The target was an HTH arsR-type domain-containing protein: MDAIQTVKALGALAHETRLSVFRMLVQAGPEGLTPGVIAETLEMPAPPLSFHLKELTQAGLIVARPEGRKIHYSANFTAMNELVGYLTENCCGGQACEVDAAGAACC

The starting binder was a nanobody, numbered here sequentially along its chain: QLQLVESGGGLVQAGGSMRLSCAASGTISNYAMGWHRQAPGKQRELVAKIAFEYPRYDDSVKGRFTISRDNTKNTVYLQMNSLKVEDTAVYYCAARDLIYRELSYWGQGTQVTVSS

Computed backbone of the complex, before any changes:
Amino acid sequence: MDAIQTVKALGALAHETRLSVFRMLVQAGPEGLTPGVIAETLEMPAPPLSFHLKELTQAGLIVARPEGRKIHYSANFTAMNELVGYLTENCCGGQACEVDAAGAACC
Amino acid sequence: QLQLVESGGGLVQAGGSMRLSCAASGTISNYAMGWHRQAPGKQRELVAKIAFEYPRYDDSVKGRFTISRDNTKNTVYLQMNSLKVEDTAVYYCAARDLIYRELSYWGQGTQVTVSS
């Protein structure tokens, strides 16, 4: 993942609704969820949700997959790991940064 | 096949509190879990549901009832505060699969009676 792709991913996540959708899809795992389930869970109308799903898809953070006559969305776990990796690479002059460390391992 | 068993019902005075529990026979993490109630002569109505970390409440119980879940214990709770006589009903635990959406499961119900 390069800097341009990273900016697109962070921009897509910089919205309360899109962050909630992404976290929900991470929790649902590789099987994913349909837009109907997502909309019902977040209590939101379908048109705004479709826009947010498009933004997340275009940023490479989620993947649409046909299953029967419905579409399932799932988190792109590879892209998620690459995003975190890009943000934390070369930490403190070339050390790996532990994301959940209380700052003791990284500066 | 998911089995649901409610507990914690009984008699309580108006203004009191009660906590219902629903133990599931298997993993509930990918289910929308809910509580429904049916008063005598009335249709069964949704009281509260929770999907992932997102609870939802019927307006009649909002601010008084809290649904929660513990996925590690496969258990769902309904904390009922400031109980009213109109809360008297049989309370049912329900589960609906969020991923495959094929089946709903129901418990046998537990009686809650609120006396004035």

All structures and binding effects described here were predicted by a model, and none was measured in an experiment.

The first variant made the swap Arg101Glu in the binder's CDR3, where the arginine had rested against target Val37. Predicted binding was far stronger, and this became the current lead. The glutamate kept the Val37 contact and added a hydrogen bond to target Thr34 and a salt bridge to target Lys70. An acid probably suited the neighbourhood of that lysine much better than another positive charge.

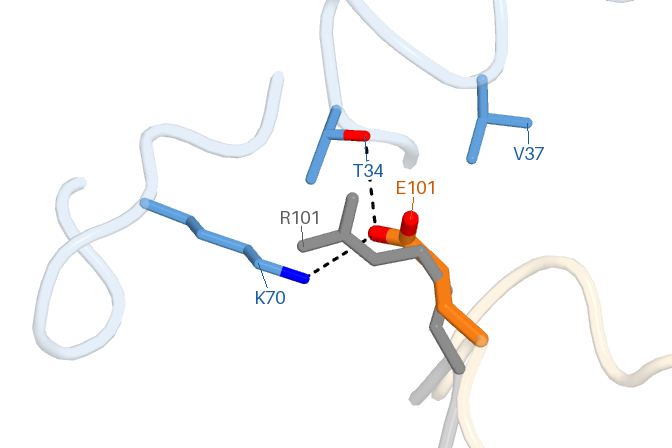
Arg101Glu beside target Thr34, Val37 and Lys70, with the old side chain gray, the new one orange and target residues blue. Throughout, dashed lines are the polar contacts of just the one model drawn; a bond that most other predictions lack is treated as absent in the text.

Phe52Leu + Glu101Val changed both that glutamate and a CDR2 ring that lay across target Met24, Gln27, Ala28 and Leu33. The pair was predicted to be very harmful. The model could not place the binder reliably, so there were no new contacts to interpret. Losing the ring, the acid or both could have been responsible.

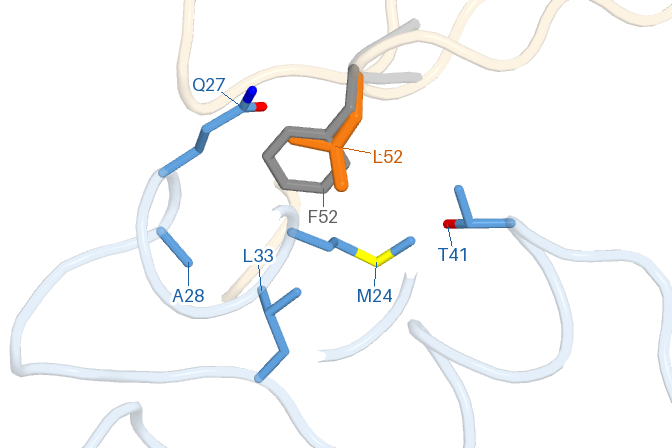
Phe52Leu, overlaid on the earlier pose, with target Met24, Gln27, Ala28, Leu33 and Thr41.

In CDR3, Leu98Tyr + Tyr100Lys replaced a leucine packed against target Val37 and a tyrosine that grazed target Glu31. Predicted binding was sharply reduced. Tyr98 only brushed target Leu33 and Val37, and Lys100 found no lasting partner. The ring may have fitted poorly in the leucine's place, although the swaps were not tested separately.

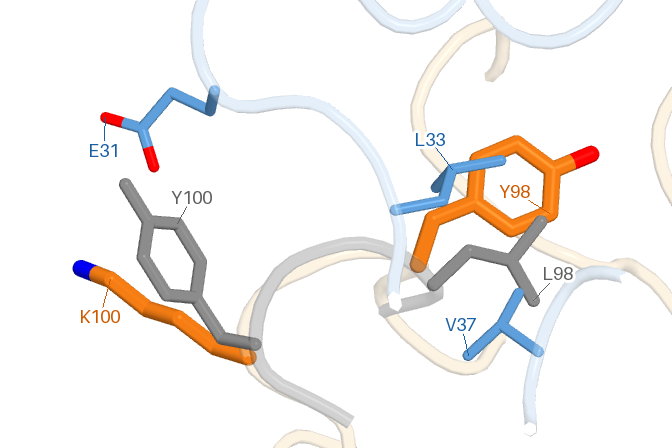
Leu98Tyr + Tyr100Lys with target Glu31, Leu33 and Val37.

Ile99Asn altered the residue between those positions, which leaned on target Glu31. Predicted binding was essentially unchanged, and the swap was not kept. The asparagine held that contact and hydrogen-bonded to the backbone of target Ala28 and Gly32, while binder Asn30 and Tyr100 gained bonds to target Ala28 and Glu31, respectively. The new bonds may only have repaid the cost of taking polar groups out of water.

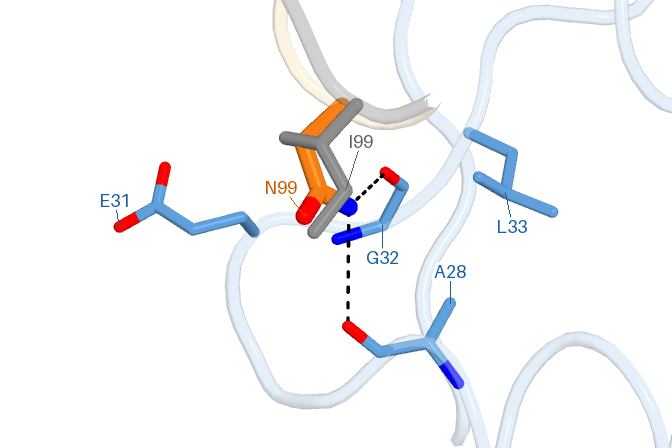
Ile99Asn with target Ala28, Glu31, Gly32 and Leu33.

Asn30Leu + Phe52Thr changed a CDR1 residue that skimmed target Gln27 and Ala28, along with the ring covering the target's Met24 patch. By the model, this variant was far less likely to bind. No dependable pose emerged. Threonine was plausibly too small to stand in for the ring, but Asn30Leu may also have contributed.

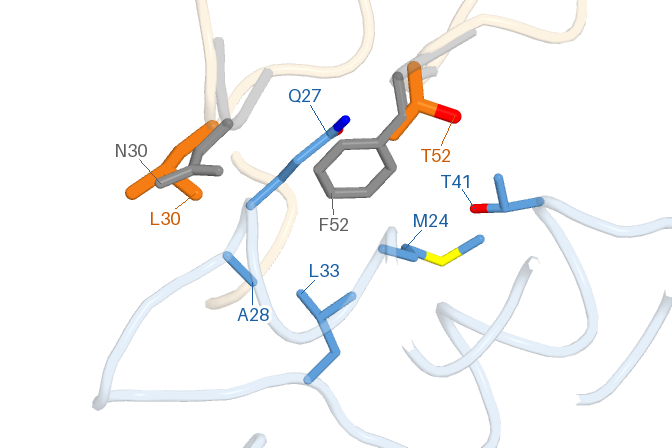
Asn30Leu + Phe52Thr, overlaid on the earlier pose, with target Met24, Gln27, Ala28, Leu33 and Thr41.

Ser29Ile + Arg56His replaced a CDR1 serine with no consistent contact and a CDR2 arginine that salt-bridged target Glu43 and hydrogen-bonded to the backbone of target Thr41. Predicted binding improved, and both swaps entered the current lead. Ile29 lightly touched target Gln27, and His56 hydrogen-bonded to Glu43. The salt bridge thus appeared dispensable, but the contacts did not reveal which swap helped or why.

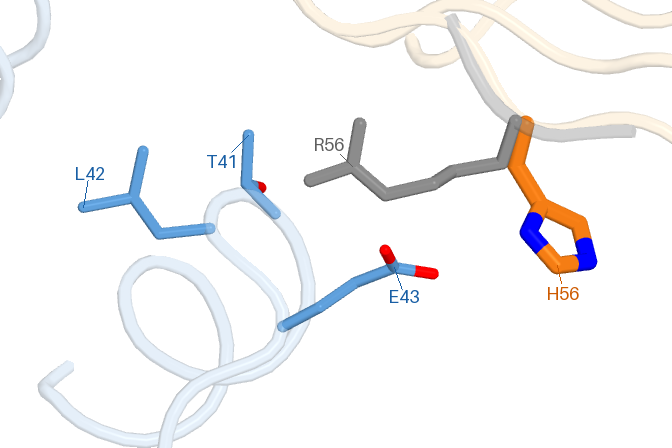
Arg56His with target Thr41, Leu42 and Glu43.

Tyr54Arg exchanged a CDR2 tyrosine that hydrogen-bonded to target Ser20 and nestled against target Met24, Thr41 and Leu42. Predicted binding was weaker. The arginine retained Thr41 and Leu42 but lost Ser20 and Met24. Elsewhere, binder Ile29 and Phe52 gained contacts, while binder Ala51 left Thr41 and binder Glu53 lost its salt bridge to target Arg23. A flexible, charged chain probably covered this largely nonpolar patch less well than a ring.

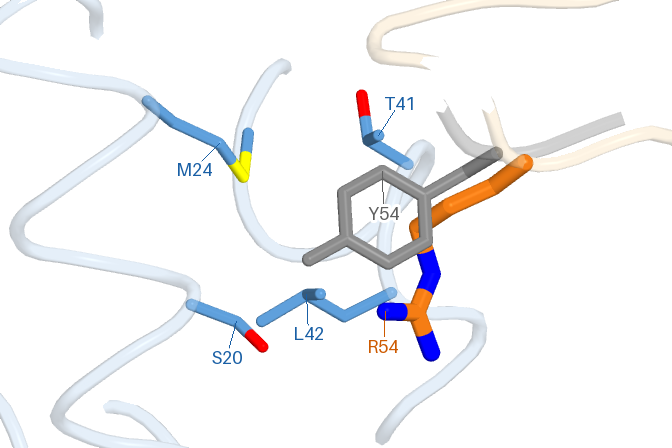
Tyr54Arg with target Ser20, Met24, Thr41 and Leu42.

Phe52Met + Tyr54Lys removed both binder rings that met target Met24. This was expected to hurt badly. Met52 preserved the phenylalanine's contacts and also reached target Thr41, whereas Lys54 lost target Ser20 and Met24, and the salt bridge to target Arg23 again disappeared. The resemblance to Tyr54Arg suggested that the lysine bore part of the cost, without clearing the methionine.

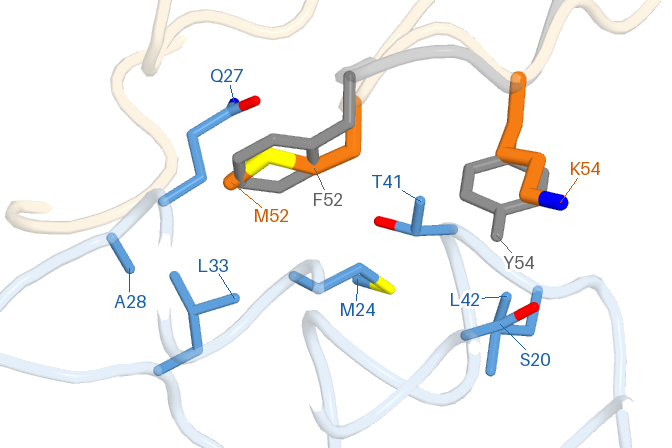
Phe52Met + Tyr54Lys with target Ser20, Met24, Gln27, Ala28, Leu33, Thr41 and Leu42.

Tyr54Leu + Arg96Gly changed the same tyrosine together with a CDR3 arginine that formed a salt bridge with target Glu40. Predicted binding was much weaker than for the current lead. The model settled on no trustworthy arrangement. The missing ring, the missing charge and a loop loosened by glycine were all possible causes.

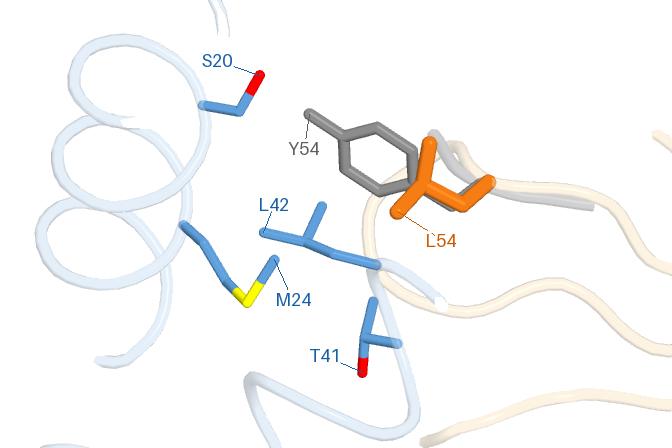
Tyr54Leu, overlaid on the earlier pose, with target Ser20, Met24, Thr41 and Leu42.

Ala32Glu put an acid at a CDR1 position that had made no regular contact with the target. It was predicted to be harmless but brought no gain, so alanine stayed. The glutamate sat near the like charge of target Glu40. Water or nearby basic side chains may have softened the repulsion.

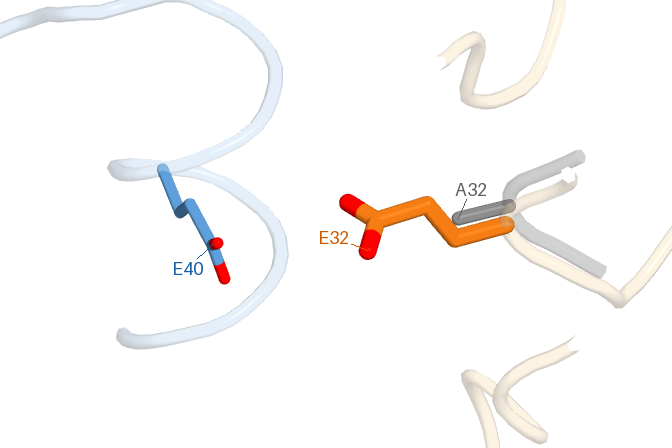
Ala32Glu with target Glu40.

His56Arg + Glu101Leu restored the arginine where histidine had bonded to target Glu43, and replaced the acid that engaged target Thr34, Val37 and Lys70. The model rated the variant far less likely to bind, and its pose was uncertain. Because Arg56 had been compatible with a defined pose earlier, suspicion fell mainly on the leucine, which could offer neither a hydrogen bond nor a salt bridge.

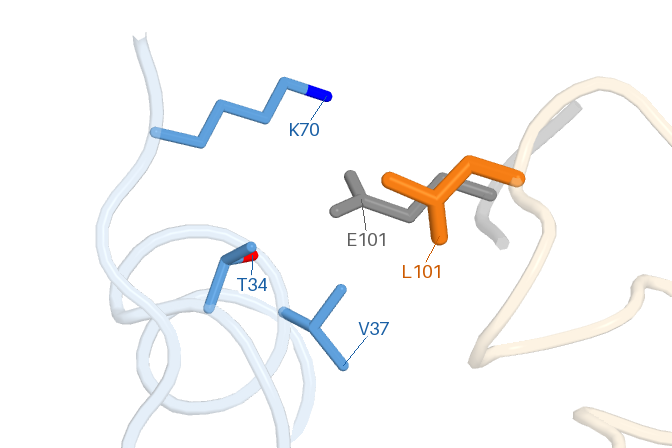
Glu101Leu, overlaid on the earlier pose, with target Thr34, Val37 and Lys70.

Tyr54Ala trimmed the side chain spanning target Ser20, Met24, Thr41 and Leu42 to a methyl group. The swap was predicted to be harmful. Alanine managed only a glancing contact with Thr41. Since no charge had been introduced, the result suggested that the tyrosine's coverage mattered in its own right.

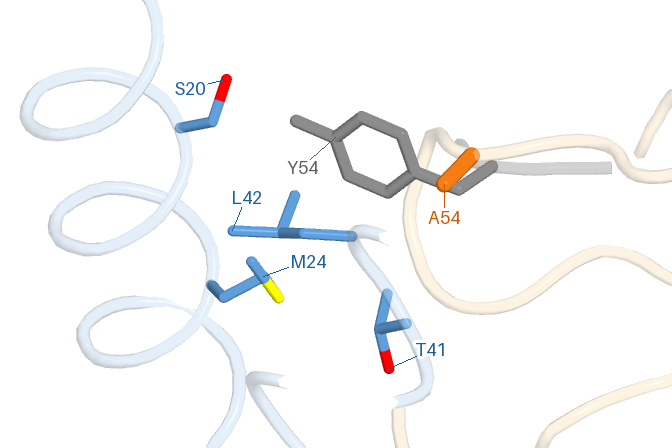
Tyr54Ala with target Ser20, Met24, Thr41 and Leu42.

Ile29Thr + Leu98Val shortened one binder residue that just reached target Gln27 and another seated on target Val37. Predicted binding was greatly reduced. Thr29 had no stable contact, and Val98 merely skimmed target Leu33 and Val37. As with Tyr98, looser packing hinted that leucine had the shape this site needed, though the effect of Ile29Thr could not be separated out.

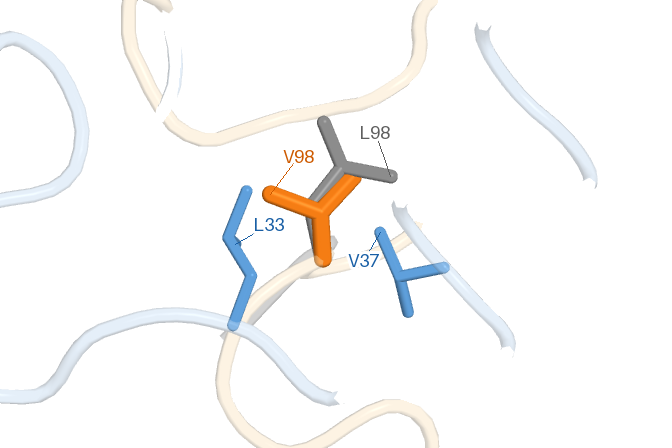
Leu98Val with target Leu33 and Val37.

Phe52Tyr added a hydroxyl to the ring lying on target Met24, Gln27 and Leu33. It was expected to help and was carried into the current lead. The tyrosine packed against the same residues, and binder Asn30 gained a hydrogen bond to the backbone of Gln27. No target partner appeared for the hydroxyl itself, so the benefit may have come indirectly, from a small adjustment of the loops.

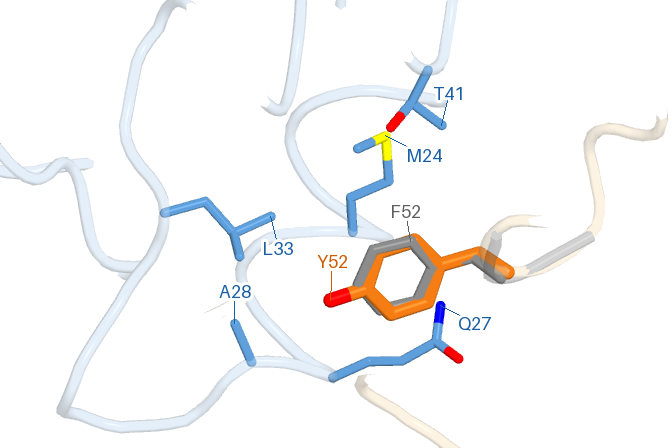
Phe52Tyr with target Met24, Gln27, Ala28, Leu33 and Thr41.

Asn30Leu + Glu101Gln replaced that hydrogen-bonding asparagine and neutralised the acid paired with target Lys70. Together they were predicted to be strongly harmful. Leu30 only grazed target Gln27 and Ala28, while Gln101 kept target Thr34 and Val37 but lost the salt bridge. This fitted a need for negative charge at binder position 101, although losing the Asn30 bond could also have mattered.

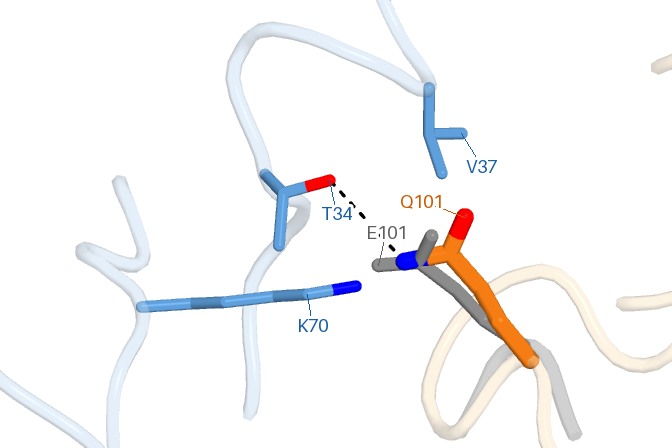
Glu101Gln with target Thr34, Val37 and Lys70.

Tyr54Phe removed just the hydroxyl that bonded to target Ser20. Predicted binding stayed about the same, and the current lead kept its tyrosine. Phenylalanine still lay against target Ser20, Met24, Thr41 and Leu42. Set beside the arginine and alanine variants, this suggested that the ring mattered more than its hydrogen bond.

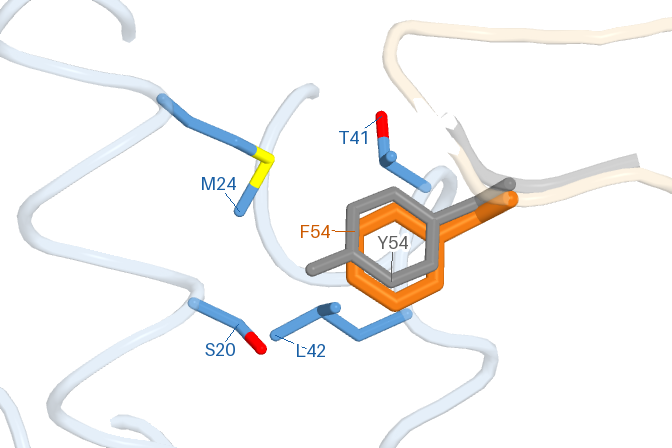
Tyr54Phe with target Ser20, Met24, Thr41 and Leu42.

The best design overall carried Ser29Ile + Phe52Tyr + Arg56His + Arg101Glu, with a confidently modelled interface and far stronger predicted binding than the start. Its sequence was: QLQLVESGGGLVQAGGSMRLSCAASGTIINYAMGWHRQAPGKQRELVAKIAYEYPHYDDSVKGRFTISRDNTKNTVYLQMNSLKVEDTAVYYCAARDLIYEELSYWGQGTQVTVSS

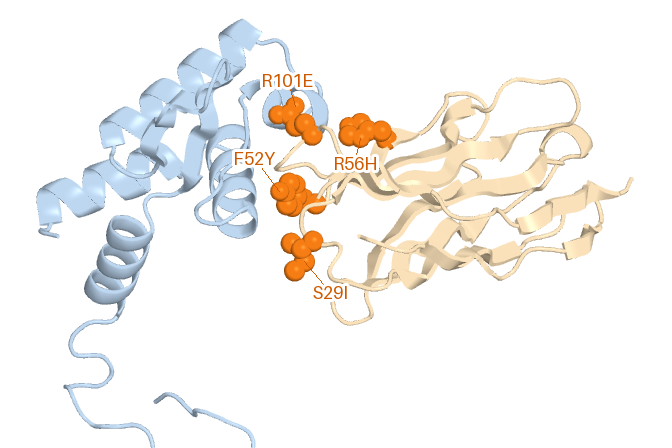
The whole final complex, with the target pale blue, the binder pale orange and side chains that differ from the start as orange spheres.

Against this target, the predictions favored an acid at binder position 101, facing target Lys70 and Thr34, and aromatic rings at binder positions 52 and 54, around target Met24. Tyrosine was preferred at 52, while either tyrosine or phenylalanine served at 54. Paired swaps gave less certain support to the binder's Leu98 on target Val37, its Asn30 at the backbone of target Gln27, and its Ile29 together with His56. Salt bridges from binder Lys49 and Arg96 to target Glu40, and from binder Glu53 to target Arg23, were also part of the modelled interface, though none was tested alone.

The predictions argued against arginine or alanine at binder position 54 and, from combined swaps only, against nonaromatic residues at 52, uncharged ones at 101, and valine or tyrosine at 98. Extra hydrogen bonds around position 99 brought no predicted gain, so the priority was to keep the rings on the target's nonpolar patch and the acid beside its lysine.